# Designing a minibinder against a Rothia DUF4303 protein

The target is a DUF4303 domain-containing protein from Rothia, or possibly one domain of it.

Target sequence: MLQKMVTEAVIHDFYGLQKLAGEKTIYGCALVTDSDFGSVFMSMNTVREAGDPTSYDWDIYSWEYTNGQLNNSKLPGVSKELWRLLDRSGDSLQDTVLPVFVQALKHLQQDVARTGCDTDTICFFITITDDDNAENIENMTARDINSGRTLNAFLTRP

Starting minibinder: VNMTDEQWQIAFNFHNPLEILKERYKKAQKRYEETGDPGAKKEMKELAAAFGATASDMRKALLAMVSEEDADMLYDRVIRRVLRL

Predicted structure:
């Protein structure tokens, strides 16, 4: 089932990146897809110490951590299934897959909160490559998933 | 096209870095067009070289796994998808 597969992969890869980042403070985590929703990867960034989130770097393509750095990343398996679905569909998977990505990040946020992390310090969102609509998708999904100061800093980014 | 799980895995291991390099290139290009900053132009050249090197590594990895015909098809499919207009 796609939802379960995506949620498990997202949680697995996030904790893999968290372990890789060590003691650094995570402030941003994005699922990056294309306008057809036929692939996905995770980008994540940190700061050495939590600070004023209005100073954080919100350019996800310059961020330090991606799931490709993990030996056992699960998101490539999701991308394979999405590509297979896209080939059969012949049309964008956005209506089906965007809600699945949002729900996966909500589950991740809940799981992270259970570990005692203040999730108001992390902004989770979805973005798309090669699309003028990327900022709208980023803002809409961030509002749906997050709350707090880091969300507000993200929404007002330059 | 029927491809093995391993063939798809290799393609996706390279797809994501190629997407990142392309998006960073486009951002540097926009900055150069808006400001004329020679640093942005230099960054564009470096990112284009990194993209070419990564694409070459992908082709080599595919050729180690499959026939030249299948490697060319997968390579072309990944590149076309990354560079969509």
């Amino acid at each position: 089932m796609l939802q379960k597969m995506v949620t498990e992969a997202v949680i697995h890869d996030f904790y893999g990146l968290q372990k890789l980042a060590g003691e650094k403070t995570i402030y941003g985590c994005a699922l990056v897809t294309d306008s057809d929703f036929g692939s996905v990867f995770m980008s994540m960034n940190t700061v050495r110490e939590a600070g004023d989130p209005t100073s954080y770097d919100w350019d996800i393509y310059s961020w330090e951590y991606t799931n490709g750095q993990l030996n056992n990343s699960k998101l490539p398996g999701v991308s394979k299934e999405l590509w297979r679905l896209l080939d059969r569909s012949g049309d964008s998977l956005q209506d089906t897959v965007l809600p699945v990505f949002v729900q996966a990040l909500k589950h991740l946020q809940q799981d992270v909160a259970r570990t005692g992390c203040d999730t108001d310090t992390i902004c989770f969102f979805i973005t798309i490559t090669d699309d003028d609509n990327a900022e709208n998708i980023e803002n809409m999904t961030a509002r749906d998933i997050n709350s707090g100061r880091t969300l507000n800093a993200f929404l007002t980014r330059p | 096209v029927n491809m093995t799980d391993e063939q798809w895995q290799i393609a996706f291991n390279f797809h994501n870095p190629l997407e990142i390099l392309k998006e960073r290139y486009k951002k540097a290009q926009k900055r150069y067009e808006e400001t004329g900053d020679p640093g942005a132009k230099k960054e564009m050249k470096e990112l284009a070289a990194a993209f070419g090197a990564t694409a070459s590594d992908m082709r080599k990895a595919l050729l180690a796994m499959v026939s030249e015909e299948d490697a060319d098809m997968l390579y072309d499919r990944v590149i076309r998808r990354v560079l969509r207009l």

Every structure and binding effect described here is a computed prediction, and nothing has been measured.

1. Binder Arg77, on helix 3, forms a salt bridge with target Asp87. What happens with the mutation R77I? The candidate ranks lower than the starting design, which remains the reference, the best design so far and the basis for the next candidate. Ile77 rests against target Trp83, and binder Ile20 picks up target Tyr61. These nonpolar contacts apparently do not repay the loss of the charge pair.

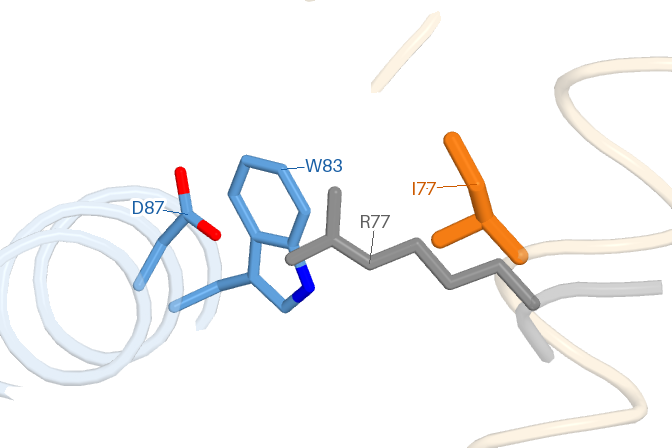
R77I beside target Trp83 and Asp87, with the old side chain in gray, the new one in orange and the target's residues in blue. These views use one predicted model apiece and draw its polar contacts as dashes; a bond that most other predictions lack is treated as absent in the text.

2. On binder helix 1, Trp8 lies against target Lys80 and Trp83. Binder Glu23 touches target Tyr61 and Thr129 and hydrogen-bonds to the backbone of Asp130, close to that residue's negative charge. What do W8I and E23Y do together? They are predicted to impair binding severely. The binder can no longer be placed on the target with confidence, so there are no new contacts to interpret, and neither mutation can be blamed alone.

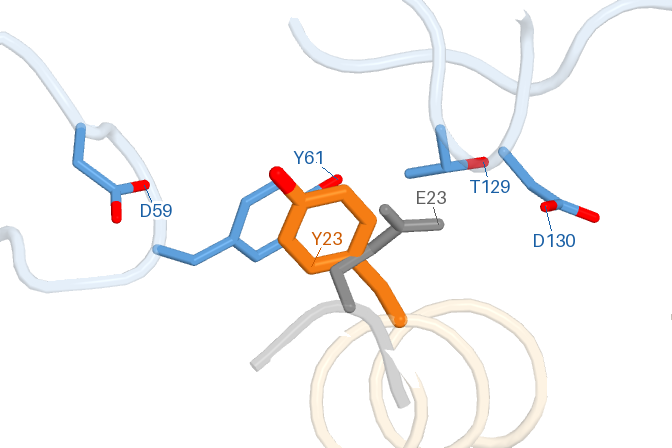
E23Y with target Asp59, Tyr61, Thr129 and Asp130.

3. Suppose binder Glu23, beside target Tyr61, Thr129 and Asp130, shrinks through E23S, while V78I enlarges a helix 3 residue touching target Trp83. How does that candidate fare? It ranks worse than the reference. Ile78 still meets Trp83, but Ser23 retains only Tyr61. Binder Gln9 gains a hydrogen bond to the backbone of target Asn71, and binder Ile20 reaches Tyr61. Serine's short reach is the likelier cost, although the two mutations are not separated.

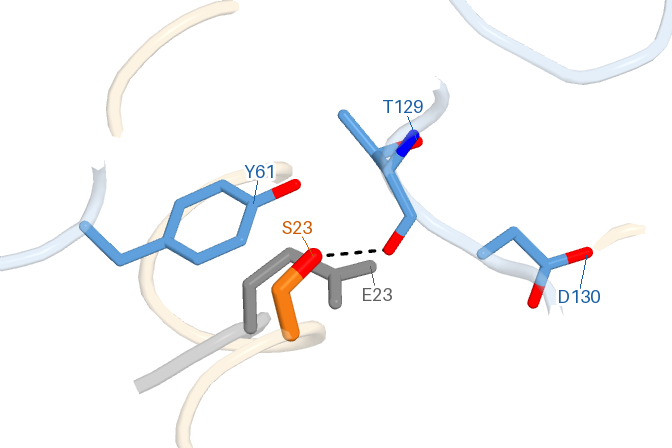
E23S with target Tyr61, Thr129 and Asp130.

4. Binder Lys22, on helix 1, lies along target Asp130 and forms a salt bridge with it. What should we expect from K22L? The modelled interface deteriorates. Leu22 makes no lasting contact with the target, and a new contact between binder Arg81 and target Gly38 does not compensate. An aspartate offers little to a hydrocarbon side chain, so the lysine's positive charge is probably what suits this spot.

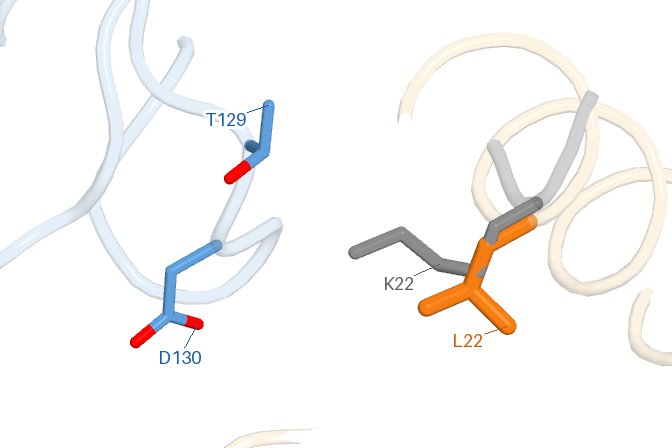
K22L with target Thr129 and Asp130.

5. Near the start of helix 1, binder Asp5 forms salt bridges with target Lys80 and target Arg84, while binder Trp8 covers target Lys80 and Trp83. Where do D5T and W8E leave the design? The pair is expected to hurt. Thr5 has no steady partner, and Glu8 touches Lys80 without forming a salt bridge or reaching Trp83. Moving the acid along the helix thus gives up both charge pairing and an aromatic contact, and either loss could explain the result.

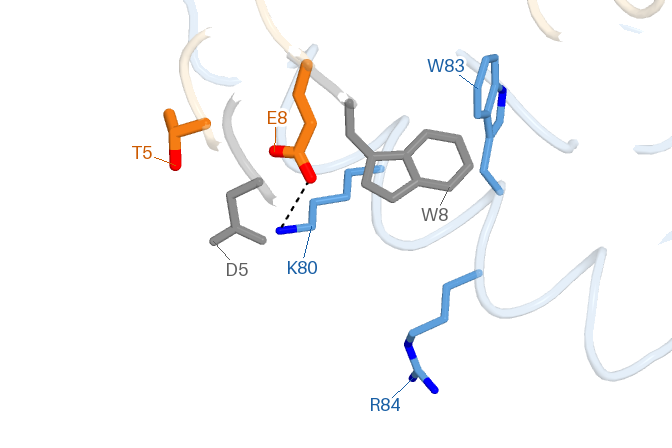
W8E and D5T with target Lys80, Trp83 and Arg84.

6. Binder Glu23 touches target Tyr61 and Thr129 and bonds to the backbone of Asp130, a residue of like charge. What does E23F do on its own? This candidate ranks far lower. Phe23 keeps Tyr61 and Thr129, but its ring cannot make the backbone hydrogen bond. Binder Lys27 also loses its salt bridge to target Asp59, and binder Arg84 leaves target Asp130. The bulky ring seems both to remove a polar anchor and to disturb other contacts.

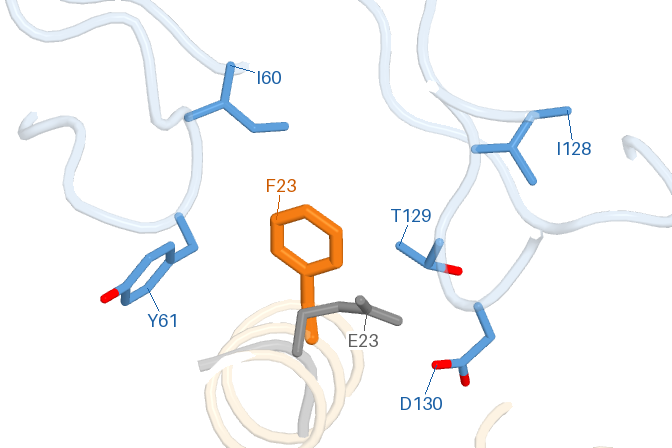
E23F with target Ile60, Tyr61, Ile128, Thr129 and Asp130.

7. Binder Met3 sits in a loop with no regular target contact, whereas binder Trp8 leans on target Lys80 and Trp83. How does M3T combined with W8I compare with the reference? It is predicted to impair binding. Thr3 stays free of the target, and Ile8 keeps Lys80 but loses Trp83. Glutamate at position 8 loses the same contact, which suggests that tryptophan's broad ring is needed to span both residues, though neither replacement is tested alone.

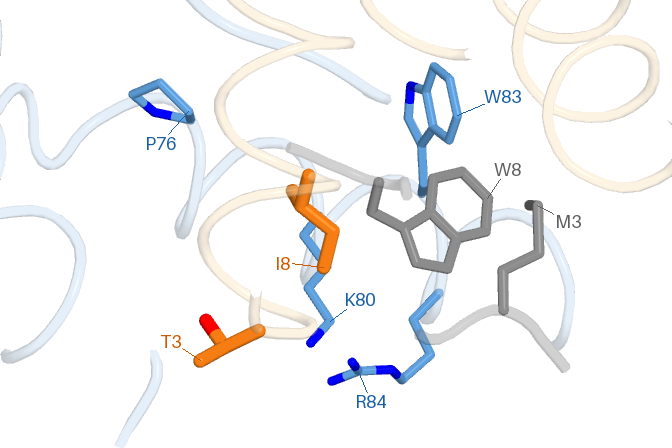
W8I and M3T with target Pro76, Lys80, Trp83 and Arg84.

8. One turn along helix 1, binder Phe12 presses on Ser79, Lys80 and Trp83 of a target helix. What comes of F12M? The modelled interface improves, and this candidate becomes the reference. Met12 touches target Pro76, Ser79 and Trp83. Binder Trp8 now also reaches Pro76 and Ser79 and hydrogen-bonds to the Pro76 backbone. Methionine is nonpolar but more flexible than phenylalanine, which may let the two helices settle together more comfortably.

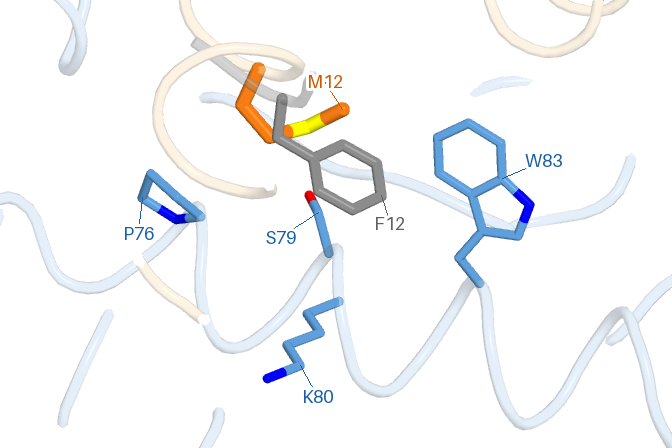
F12M with target Pro76, Ser79, Lys80 and Trp83.

9. In the new reference, binder Arg84, in the loop at the chain's end, touches target Asp34 and forms salt bridges with Asp36 and Asp130. How does R84K rank? It comes out about level, and the mutation is not kept. Lys84 retains the bridge to Asp36, touches Asp130 and hydrogen-bonds to target Ser35. These acidic loops appear to accept either long, positively charged side chain.

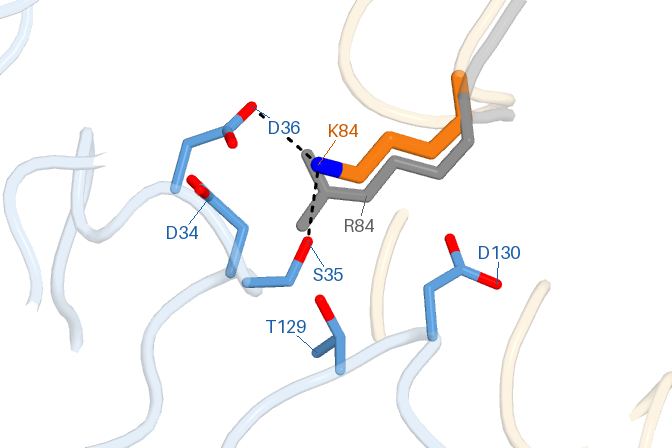
R84K with target Asp34, Ser35, Asp36, Thr129 and Asp130.

10. Binder Glu23 still meets target Tyr61, Thr129 and the Asp130 backbone. What if E23Q removes its charge while preserving its size? The mutation is expected to hurt. Gln23 touches Tyr61 and hydrogen-bonds to Asp130, but the backbone bond and the Thr129 contact are gone. Farther away, binder Trp8 loses target Pro76. Serine and phenylalanine also lack that backbone bond, so it may be worth more than relief from a nearby like charge.

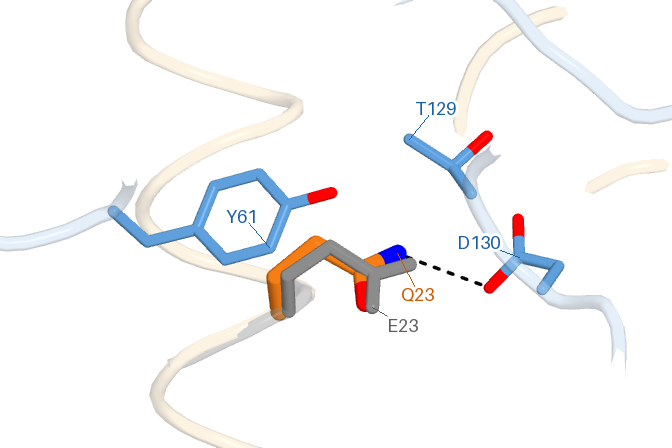
E23Q with target Tyr61, Thr129 and Asp130.

11. On helix 1, binder Glu19 hydrogen-bonds to target Thr129 near the like-charged Asp34, and binder Lys27 forms a salt bridge with target Asp59. What is the effect of E19F with K27R? The modelled interface deteriorates sharply. Phe19 lies against Asp34 and Thr129 without the hydrogen bond, while Arg27 keeps the bridge and touches target Tyr61. Binder Ile20 loses Tyr61 and binder Trp8 loses target Pro76, although binder Asn16 gains a bond to target Asn67. A nonpolar ring against an acid may be costly, or arginine may displace Ile20, and this pair cannot tell us which.

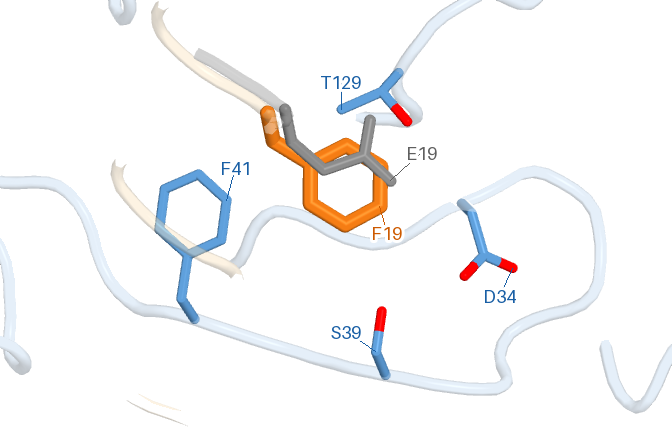
E19F with target Asp34, Ser39, Phe41 and Thr129.

12. Binder Gln9, on helix 1, rests on target Pro76, while binder Val66 lies in a loop with no stable target contact. What do Q9R and V66L bring? Together they are predicted to improve binding, and both join F12M in the reference. Arg9 keeps Pro76 and adds a hydrogen bond to the backbone of target Ser73, while Leu66 remains out of contact. Arginine's longer reach is a plausible reason, but an effect of Leu66 within the binder cannot be excluded.

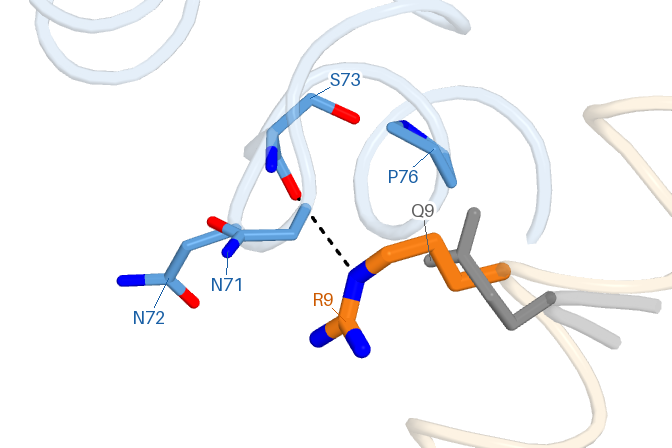
Q9R with target Asn71, Asn72, Ser73 and Pro76.

13. Binder Asp72, on helix 3, has no consistent partner on the target. What follows from D72E? The ranking is essentially unchanged, and the reference keeps its aspartate. Glu72 finds no partner either. Lengthening a side chain by one carbon, with the same charge and outside the interface, presumably changes little that the target can sense.

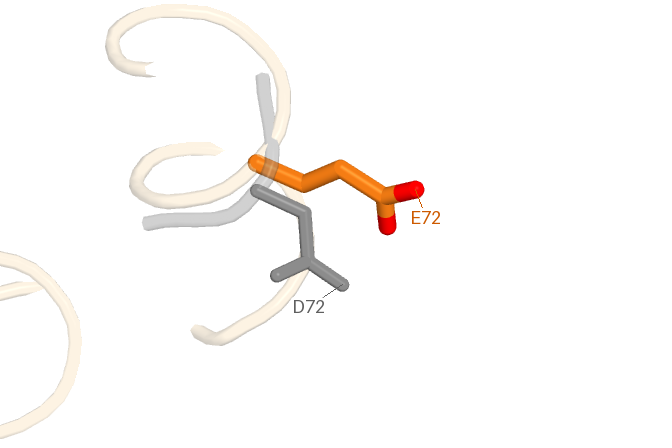
D72E, with no target residue near enough to be drawn.

14. Binder Arg77 now lies against target Trp83 as well as pairing with Asp87. How does the design respond to R77V? It ranks worse. Val77 holds on to Trp83 but cannot form the salt bridge. Isoleucine behaves the same way, which suggests that arginine serves two purposes here: its long side chain lines the ring, and its charged tip meets the acid.

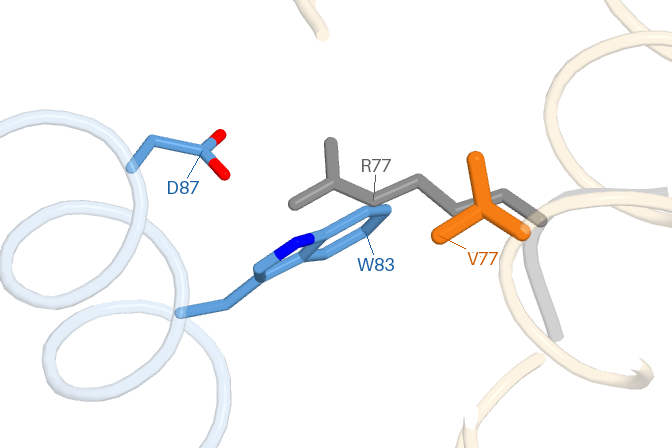
R77V with target Trp83 and Asp87.

15. Binder Asn13, on helix 1, sits against target Gly68. Which way does N13T move the design? It is predicted to impair binding. Thr13 only grazes Gly68, while binder Asn16 gains a hydrogen bond to target Asn67 and binder Glu19 is no longer close to target Asp34. These mixed changes do not clearly explain the result. Threonine branches close to the backbone, so it may reach less far and suit the helix poorly.

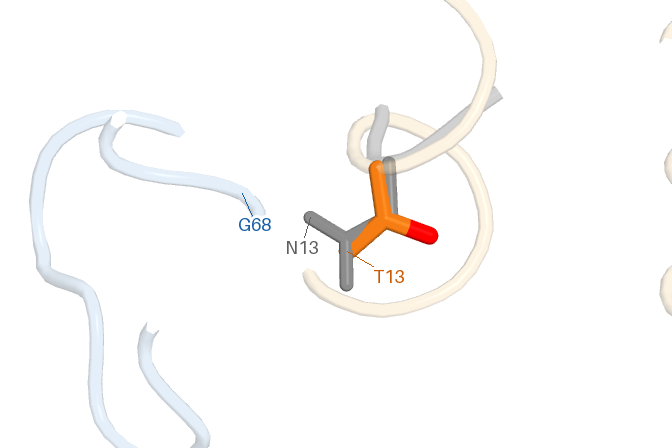
N13T with target Gly68.

16. Return to binder Lys22 and its salt bridge with target Asp130. What happens when K22Y puts an aromatic ring with a hydroxyl there? The candidate ranks far worse. Tyr22 scarcely reaches Asp130, and binder Arg84 trades its bonds with target Ser35 and Asp36 for one with Thr129. New contacts from binder Arg9 to target Ser73 and from binder Lys26 to Asp130 do not offset this. As with leucine, the missing charge is the likely cost, and the shift at binder Arg84 may add to it.

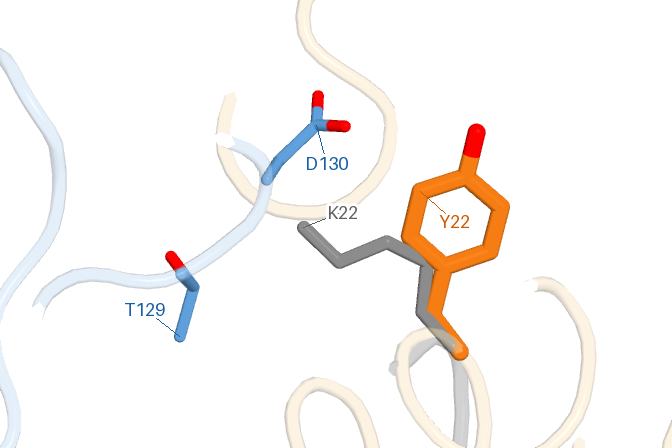
K22Y with target Thr129 and Asp130.

17. Binder Ala11 lies on helix 1 near Trp8 and Met12 and makes no sustained contact with the target. What does A11L do? It is expected to help greatly, and the candidate becomes the reference. Leu11 reaches target Trp83. Elsewhere, binder Lys27 settles against target Asp59, and binder Arg84 loses its salt bridge with target Asp36. Leucine suits a helix and probably fills space beside the tryptophan ring that alanine leaves open, burying more nonpolar surface.

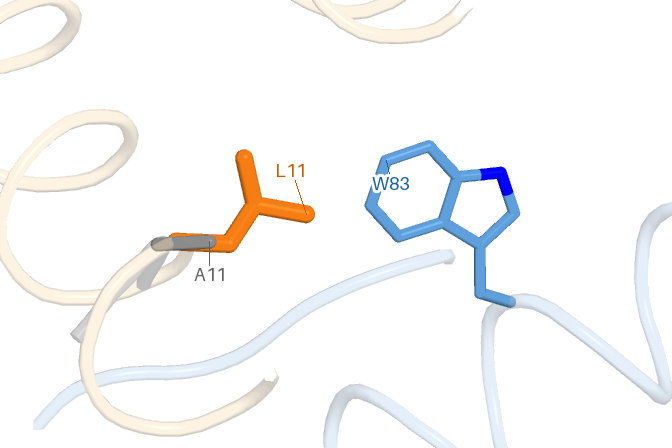
A11L with target Trp83.

The best design overall is this last candidate, which carries Q9R, A11L, F12M and V66L and ranks far higher than the starting design, with a confidently predicted interface.

Final sequence: VNMTDEQWRILMNFHNPLEILKERYKKAQKRYEETGDPGAKKEMKELAAAFGATASDMRKALLAMLSEEDADMLYDRVIRRVLRL

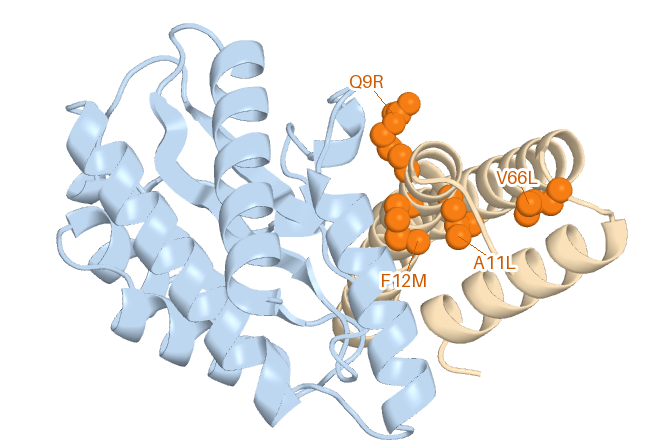
The whole final complex, with the target in pale blue, the binder in pale orange and the side chains that differ from the start as orange spheres.

What, then, does this target want from a binder? The predictions favor nonpolar cover along the target helix bearing Pro76, Ser79, Lys80 and Trp83. The binder supplies it with a broad aromatic ring at position 8, leucine at 11 and flexible methionine at 12. Charge pairs flank this patch, joining binder Asp5 to target Lys80 and binder Arg77 to target Asp87. Binder Arg9 lies on Pro76, though it is favored only in combination with V66L, and its bond to Ser73 is absent from the final model.

Midway along the interface, the predictions favor asparagine over threonine at binder position 13. Binder Asn16 and Ile20 meet target Phe41, and binder Ile20 and Arg24 meet target Tyr61, but no candidate varies these three positions.

At the target's acidic loops, the modelled interface relies mostly on positive charge. Binder Lys22 and Lys26 pair with target Asp130, binder Lys27 with target Asp59, and binder Arg81 with target Asp34, while arginine or lysine serves at binder position 84. Binder Glu23 is an exception, preferred to every replacement tried despite the like charge beside it, and binder Glu19 may be another.

The predictions argue against trading the salt bridges at binder positions 22 and 77 for uncharged side chains, against an aromatic ring at 22 or 23, and, less certainly, against a ring at 19 or a smaller residue at 8. They favor keeping the polar contacts in place while fitting nonpolar side chains more closely around target Trp83.